Biochemist: Our starting design is a 113-residue nanobody against a histidine kinase/HSP90-like ATPase domain-containing protein from a Thermoleophilaceae bacterium.

The nanobody: DVQLQASGGGSVQAGGSLRLSCVASQNISSFLFMGWYRQVPGSQRERVALINHGNIEYAGSVEGRFTISRDNAKNSIYLQMNNLKPEDSAVYYCRALYKRLYWGQGTQVTVSS

The target: MPPDARPEARREASPSVALEVPAGAEFEPLVRLVLGGVGARAEMALEDLDDLQLAVERLLAEAASDGRTRLTCDVRPGSVRTRVGPLRADVIATALQGDEPPPEELGLRRVLETVVDSFGVEPDADRVDDNVVVVLEKRVRDA

Here is the predicted structure of the unmutated complex.
């Protein structure tokens, strides 16, 4: 899909990039590489890309479910929306609603609040199970 | 533990309306999402409507006919079901994510031709 279907101010569809890999630390470099490509396509500043990568890596490290990891990135006007899952619902809920750790220790909630502009939790669209998907919104600054 | 109590099911003729309610045993402002699901015997539960941080989603088969809403003061969500069709007949369940995933008891909706 072309990224821009012109006229200059109009877009018909945002491109979407999806990655599905087996769960596990050995596939983290591939996740990083895909996010790097998305960031380049969205013209993200390097600091913003690093923030997005940190958010995704923390989610996967703390809450990835057994089996597969799915990452979907949607480059939107002025932002990148990233869906990360399947993630264990109980781990995500505990991390996002539990007591905050001491300031020198960054828990998942504080990391997400610091490095992305907003986030939300959705049930897995494909399955009715004990997994969720975390949706991250990272804005892309105007040049 | 969170308890979710769904009510408002019943029998109506096609074209009729029903309003389902789901009351939580505690404050829902901290829930990560809530929603309505339904199940026809022999099938898996399917999502009907979802509400989370500012977003509402509907299954395509009910969009335009069903409306989910939330009342934090009453610790409740609702599903207004208009223009009901026989294929909407199912057991409807409330679902929430707080510290873990919770299901409410089902409430039966039956739509006759």
């Amino acid at each position: 899909m072309p990224p821009d279907a012109r006229p200059e101010a109009r877009r018909e569809a945002s491109p979407s990039v999806a990655l599905e890999v087996p769960a596990g630390a050995e596939f983290e470099p591939l996740v990083r590489l895909v996010l790097g490509g998305v960031g380049a396509r969205a013209e993200m500043a390097l600091e913003d890309l690093d923030d997005l990568q940190l958010a995704v890596e923390r989610l996967l490290a703390e809450a990835a479910s057994d089996g597969r990891t799915r990452l979907t990135c949607d480059v939107r006007p002025g932002s990148v929306r990233t869906r990360v899952g399947p993630l264990r619902a109980d781990v995500i809920a505990t991390a996002l609603q539990g007591d905050e750790p001491p300031p020198e220790e960054l828990g998942l909630r504080r990391v997400l609040e610091t490095v992305v502009d907003s986030f939300g939790v959705e049930p897995d669209a494909d399955r009715v199970d004990d997994n969720v998907v975390v949706v991250l919104e990272k804005r892309v600054r105007d040049a | 533990d969170v308890q979710l109590q769904a009510s408002g099911g019943g029998s109506v003729q096609a074209g009729g309306s029903l309003r389902l309610s789901c009351v939580a045993s505690q404050n829902i402002s901290s829930f990560l999402f809530m929603g309505w699901y339904r199940q026809v015997p022999g099938s898996q539960r399917e999502r009907v409507a979802l509400i989370n941080h500012g977003n509402i989603e509907y299954a395509g088969s009910v969009e335009g006919r069903f409306t989910i809403s939330r009342d934090n003061a009453k610790n409740s969500i609702y599903l207004q079901m208009n223009n009901l069709k026989p294929e909407d007949s199912a057991v409807y369940y409330c679902r929430a994510l707080y510290k873990r995933l919770y299901w409410g008891q089902g409430t039966q909706v039956t739509v006759s031709s």

How does it sit?

Structural biologist: All structures and binding effects here come from evaluating computer-modelled interfaces, not from measurement. Numbering is sequential along each chain, without an antibody scheme.

The binder's CDR1 loop places Leu32 against target Ala93, Gln97 and Val121, bridging a helix and a strand, while binder Phe33 lies along that strand. CDR2 meets the same strand, CDR3 reaches the helix, and framework Tyr37 and Trp103 touch Val128 in a target loop.

Biochemist: L97I/Y98G changes CDR3, where Leu97 rests on target Ala93 and Tyr98 on target Gln97. Would it be worth keeping?

Structural biologist: No, predicted binding declines sharply, and no reliable pose emerges. Glycine removes a ring and isoleucine branches closer to the backbone, so either could disturb packing against the helix.

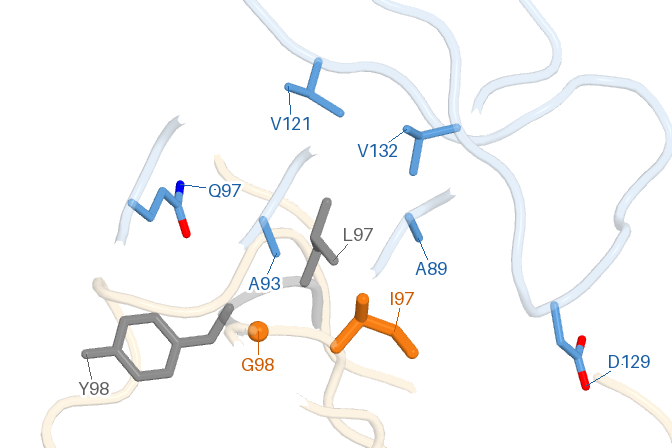
L97I/Y98G, with old side chains gray and new ones orange, near target Ala93 and Gln97 in blue. Dashes in these pictures mark polar contacts in a single prediction; the text counts only contacts that most of the models share.

Biochemist: In F31Y/L32M/Y98K, Leu32 and Tyr98 change along with Phe31, which only grazes target Gln97. Could that cost some grip?

Structural biologist: Yes, the predicted grip loosens greatly. The binder cannot be placed with confidence, so contacts don't reveal which substitution is responsible.

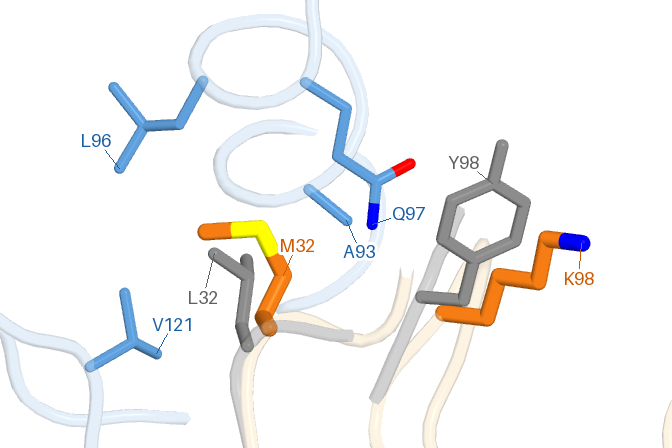
L32M/Y98K beside target Ala93, Leu96, Gln97 and Val121.

Biochemist: Characterise L32K/K99I. Leu32 bridges helix and strand, while Lys99 skims target Asp90, Ala93 and Gln97.

Structural biologist: Strongly unfavourable in the prediction, with no dependable pose. Burying lysine's charge in a largely nonpolar patch is a plausible cause, though K99I may contribute.

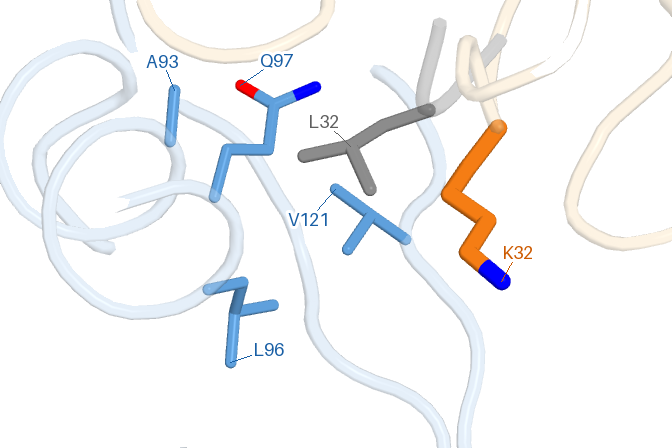
L32K overlaid on the earlier pose, near target Ala93, Leu96 and Val121.

Biochemist: F33I/L50Q replaces Phe33, which covers target Val121, Glu122, Pro123 and Val132, and Leu50, also against Pro123. Is this variant a downgrade?

Structural biologist: Yes, a large predicted downgrade, and its placement is uncertain. Losing the ring and adding a polar amide may spoil the hydrophobic cover over that proline.

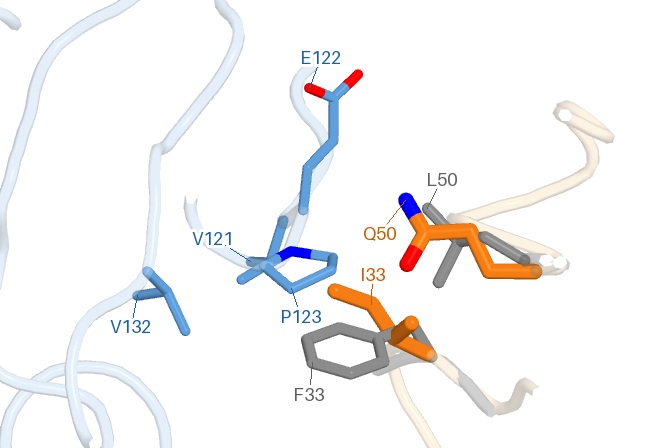
F33I/L50Q overlaid on the earlier pose, with target Val121, Glu122, Pro123 and Val132.

Biochemist: Would E57I/Y98F be worth adopting? Glu57 in CDR2 sits near the similarly charged target Glu122, and Tyr98 touches target Gln97.

Structural biologist: Not especially; predicted binding barely changes. Ile57 packs against target Glu122 and Phe98 keeps the tyrosine's contact, but binder Arg47 leaves target Pro123. Gains and losses may cancel. The starting design remains our baseline.

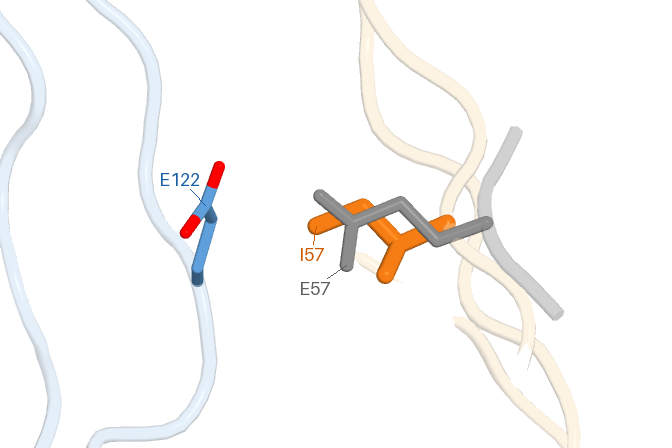
E57I beside target Glu122.

Biochemist: G54L/K99D adds a side chain at CDR2's Gly54, which has no steady partner, and reverses the charge of Lys99 beside the target helix. Could the grip suffer?

Structural biologist: No, the modelled grip tightens greatly, and this becomes the baseline. Leu54 reaches target Val135, Asp99 brushes target Ala93, and Leu32 gains target Leu96, although Arg47 loses target Pro123. New hydrophobic packing probably helps, but the charge reversal could too.

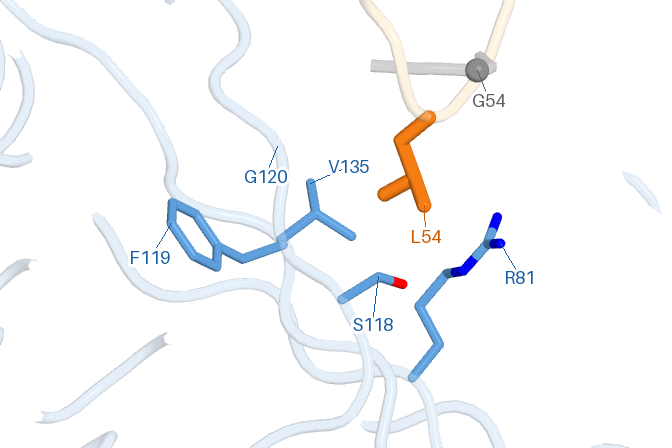
G54L near target Phe119, Gly120 and Val135, with the old binder overlaid on the new pose.

Biochemist: What is the effect of F33L/N52Y/L54F? Phe33 lies along the target strand, Asn52 hydrogen-bonds to the backbone of target Val121, and Leu54 touches target Val135.

Structural biologist: Very unfavourable: computed binding suffers, and no convincing pose appears. Tyrosine is probably too bulky to reproduce asparagine's bond, although all three substitutions alter the fit.

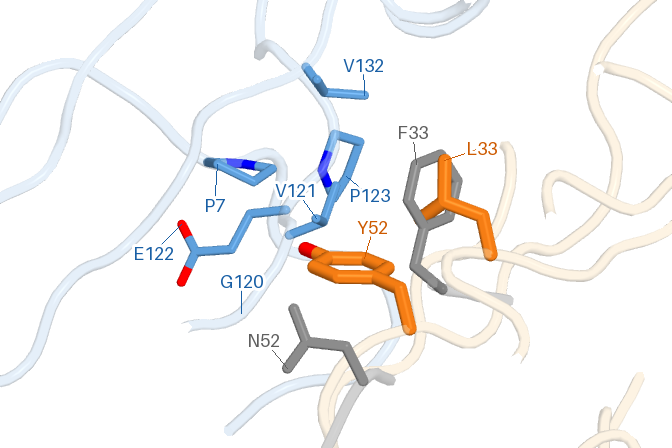
F33L/N52Y with target Gly120, Val121, Glu122 and Pro123.

Biochemist: Is L54D/Y98F a step down from the baseline? It alters the residues touching target Val135 and Gln97.

Structural biologist: Yes, a predicted step down. Phe98 still meets target Gln97, but Asp54 finds no lasting contact. Since Y98F seems tolerated alongside E57I, losing leucine's packing is the likelier cause.

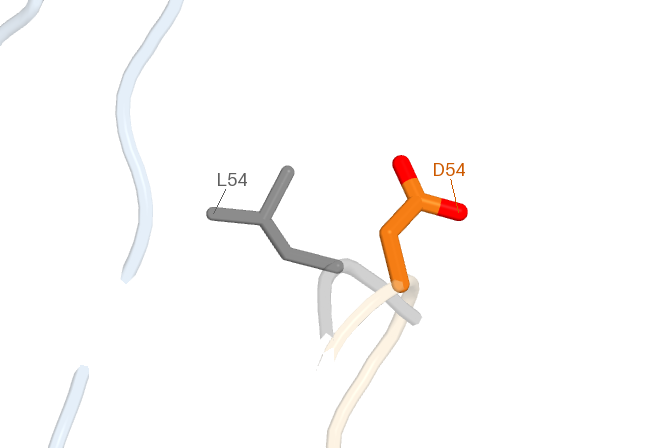
L54D, with the old binder overlaid on the new pose and no target residue close enough to draw.

Biochemist: Consider S30G/H53S/E57Q. Ser30's backbone bonds to target Gln97, His53 has no regular partner, and Glu57 now forms a salt bridge with target Arg83 while remaining near Glu122. Worth keeping?

Structural biologist: Yes, predicted binding improves, and all three carry forward. Gly30 has no steady contact here, but Ser53 hydrogen-bonds to the backbone of target Phe119, and Gln57 to target Glu122. Those bonds and reduced repulsion plausibly outweigh the lost salt bridge.

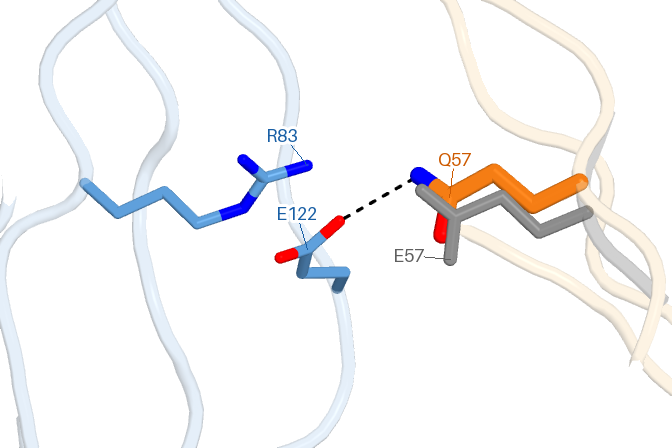
E57Q with target Arg83 and Glu122.

Biochemist: Could L32I/S53V weaken the hold? Leu32 nestles against target Ala93, Leu96 and Val121, and Ser53 makes that backbone bond.

Structural biologist: Yes, the predicted hold weakens. Ile32 keeps those neighbours and adds target Gln97, whereas Val53 merely brushes target Phe119 and Gly120. Valine lacks a hydroxyl, so the missing bond is a likely cost.

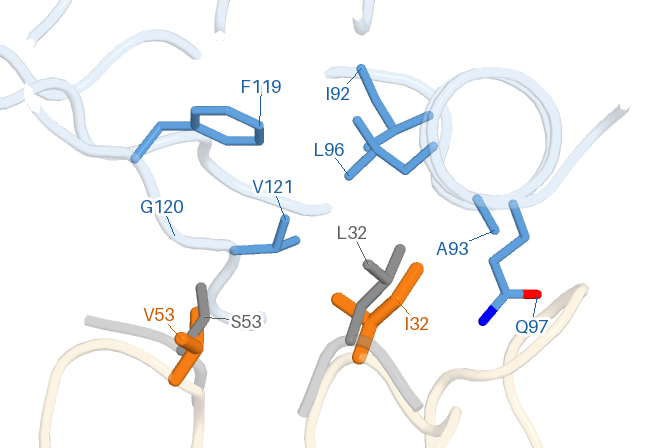
L32I/S53V among target Ala93, Leu96, Phe119 and Val121.

Biochemist: How would you characterise I51V/N55L/L97P? Ile51 has no consistent target contact, Asn55 grazes target Arg81, and Leu97 meets target Ala93.

Structural biologist: Highly unfavourable for predicted binding, with the pose unresolved. Proline may distort CDR3 by restricting its backbone, but its effect isn't isolated.

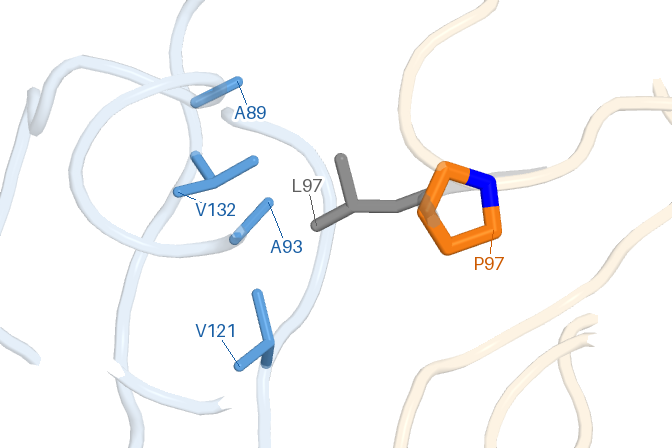
L97P overlaid on the earlier pose, near target Ala89, Ala93 and Val132.

Biochemist: D99P/L101F changes Asp99, lightly touching the target helix, and Leu101, against target Ala89 and Asp130. Should we consider it a downgrade?

Structural biologist: Yes, a severe one by prediction. Pro99 skims target Ala89 and Ala93, while Phe101 meets target Ala89 and Val132. Binder Phe33 loses target Glu122, and binder Arg95 loses its bond to target Asp129. A reshaped CDR3 might shift the wider interface.

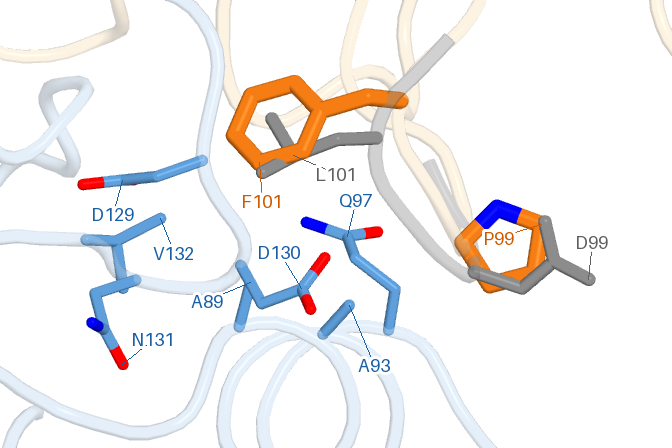
D99P/L101F with target Ala89, Ala93, Asp129 and Val132.

Biochemist: Would I51D/N52S be worth taking? Ile51 has no steady partner, while Asn52 bonds to target Val121.

Structural biologist: No, computed binding declines. Asp51 gains no partner, Ser52 hardly reaches target Val121, and binder Trp103 loses target Val128. Serine may be too short for the bond, and aspartate could unsettle the binder's own packing.

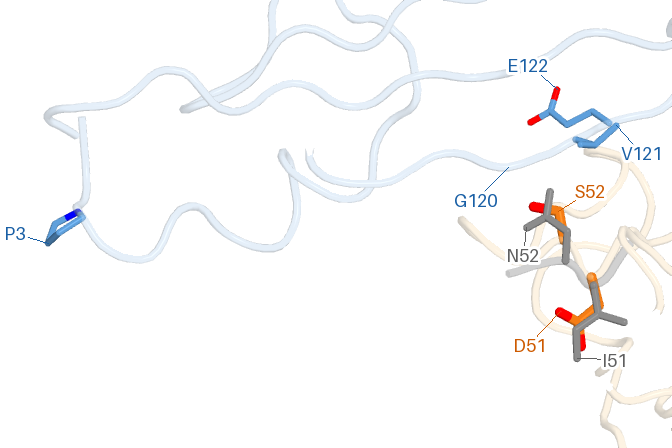
I51D/N52S near target Gly120, Val121 and Glu122.

Biochemist: Might L54Y/D99E loosen the grip? Leu54 now rests on target Ser118 and Val135, and Asp99 brushes the helix.

Structural biologist: Yes, the modelled grip loosens. Yet Tyr54 hydrogen-bonds to target Arg81 and Glu137 and packs against Gly120 and Val135. Binder Glu99 stays peripheral, and Tyr37 regains target Val128. However, Ser53 loses its bond to target Phe119, so accommodating the ring may cost more than it gains.

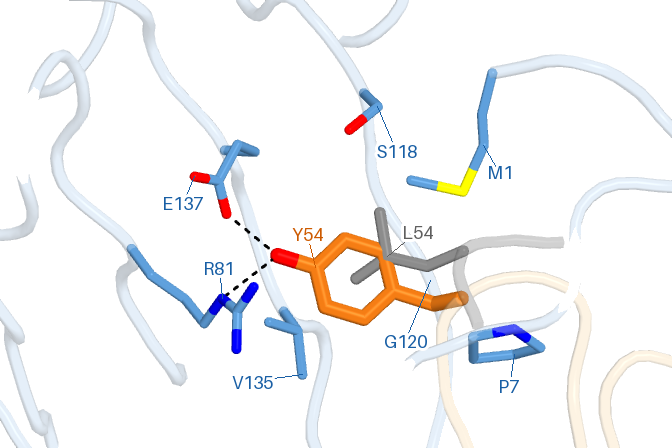
L54Y among target Arg81, Gly120, Val135 and Glu137.

Biochemist: Describe the effect of S53E/L101A, replacing the serine bonded to target Phe119 and the leucine against target Ala89 and Asp130.

Structural biologist: Unfavourable: predicted binding suffers badly. Glu53 only grazes target Phe119, and Ala101 has no stable contact. Glutamate cannot donate serine's hydrogen bond, which may matter, though the two losses can't be separated here.

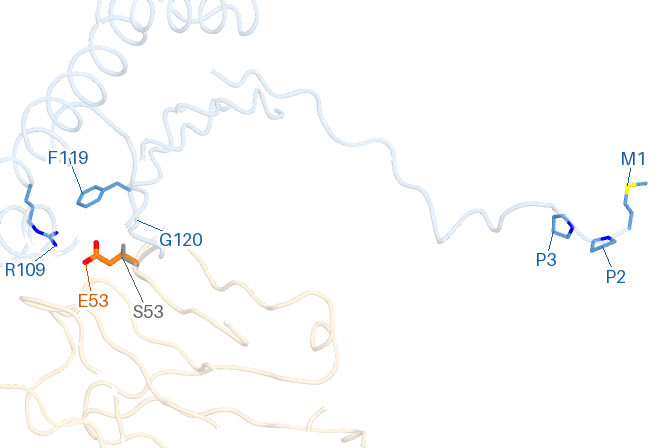
S53E near target Arg109, Phe119 and Gly120.

Biochemist: Does S29R/R95S/L101F fall below the baseline? Ser29 has no steady partner, Arg95 bonds to the backbone of target Asp129, and Leu101 touches target Ala89 and Asp130.

Structural biologist: Yes, it is a predicted downgrade. Neither Arg29 nor Ser95 holds a contact, though Phe101 spreads across target Ala89, Pro123, Val128, Asp129 and Val132, and binder Trp103 bonds to target Asp129. The contacts don't readily explain the decline.

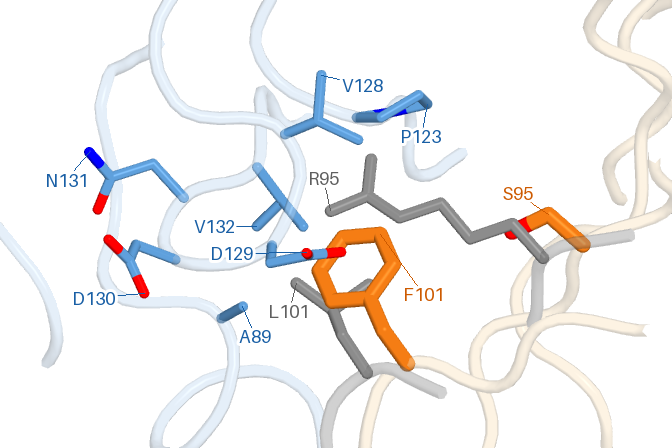
R95S/L101F with target Ala89, Pro123, Val128 and Asp129.

Biochemist: Y98I/L101Y replaces the ring against target Gln97 and that same leucine. Should we keep it?

Structural biologist: No, expected binding declines. Ile98 scarcely touches the helix, Tyr101 retains only target Ala89, and binder Arg95 loses its bond. Position 98 may need a ring's broad face.

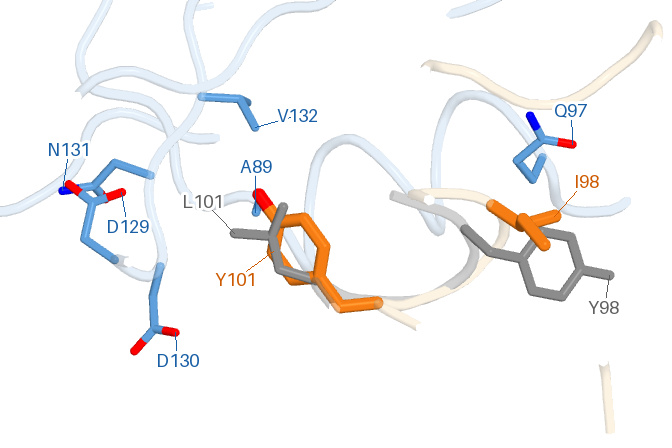
Y98I/L101Y with target Ala89, Gln97 and Asp129.

Biochemist: Could L54M/L101D cost some grip? Leu54 lies against target Ser118 and Val135, and Leu101 against target Ala89 and Asp130.

Structural biologist: No, the predicted grip tightens, and both carry forward. Met54 lies across target Phe119, Gly120, Val135 and Glu137. Binder Asp101 has no steady partner and Arg95 loses its bond, but framework Tyr37 and Arg47 gain target Val128 and Asp126, respectively. Flexible methionine may fit the strands better, or Asp101 may let the framework settle closer.

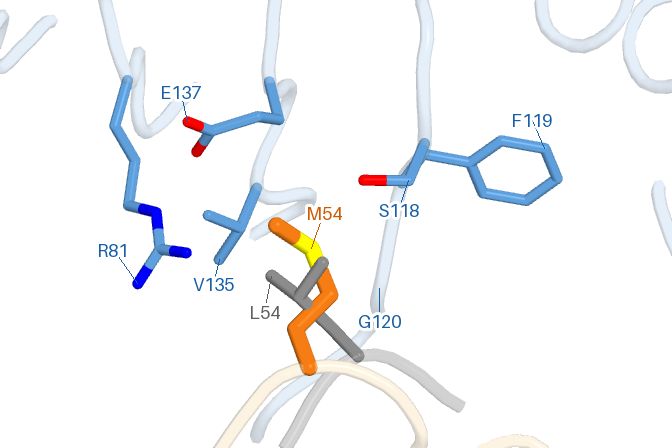
L54M with target Phe119, Gly120, Val135 and Glu137.

Biochemist: Which design comes out best overall?

Structural biologist: That one, carrying S30G/H53S/G54M/E57Q/K99D/L101D, with predicted binding far better than the start.

Its sequence: DVQLQASGGGSVQAGGSLRLSCVASQNISGFLFMGWYRQVPGSQRERVALINSMNIQYAGSVEGRFTISRDNAKNSIYLQMNNLKPEDSAVYYCRALYDRDYWGQGTQVTVSS

Its interface is modelled with confidence. Binder Gly30 makes the backbone bond to target Gln97, and framework Glu46 and Arg47 form salt bridges with target Arg127 and Asp126, respectively.

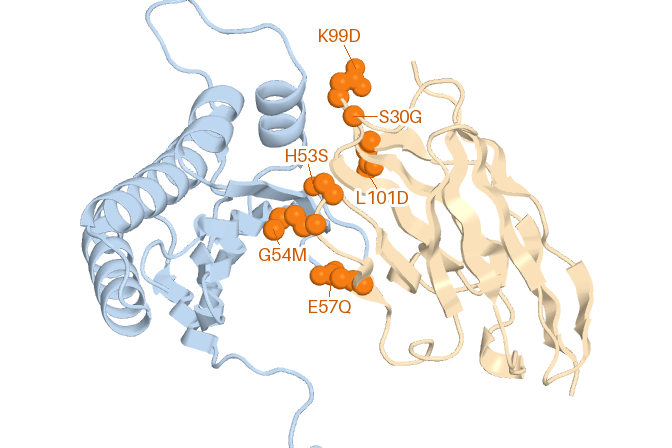
The whole final complex, with the target pale blue, the binder pale orange and side chains differing from the start as orange spheres.

Biochemist: So what does this target want from a binder?

Structural biologist: The predictions favour hydrophobic cover over its helix and neighbouring strand, from binder Leu32, Phe33, Leu50, Leu97 and an aromatic at 98, with Tyr37 and Trp103 against target Val128. In CDR2, they favour compact hydrogen-bonding residues, Asn52 and Ser53, along the target's backbone, a flexible nonpolar chain at 54, and neutral Gln57 facing target Glu122. The binder's contacts from 95 and 101 appear dispensable in some settings.

Because the substitutions come in groups, each preference is an inference. Still, the predictions argue against a charge at binder position 32, rings or aspartate at 54, proline at 97 or 99, and trading away the hydrogen bonds from 52 and 53 for contacts elsewhere.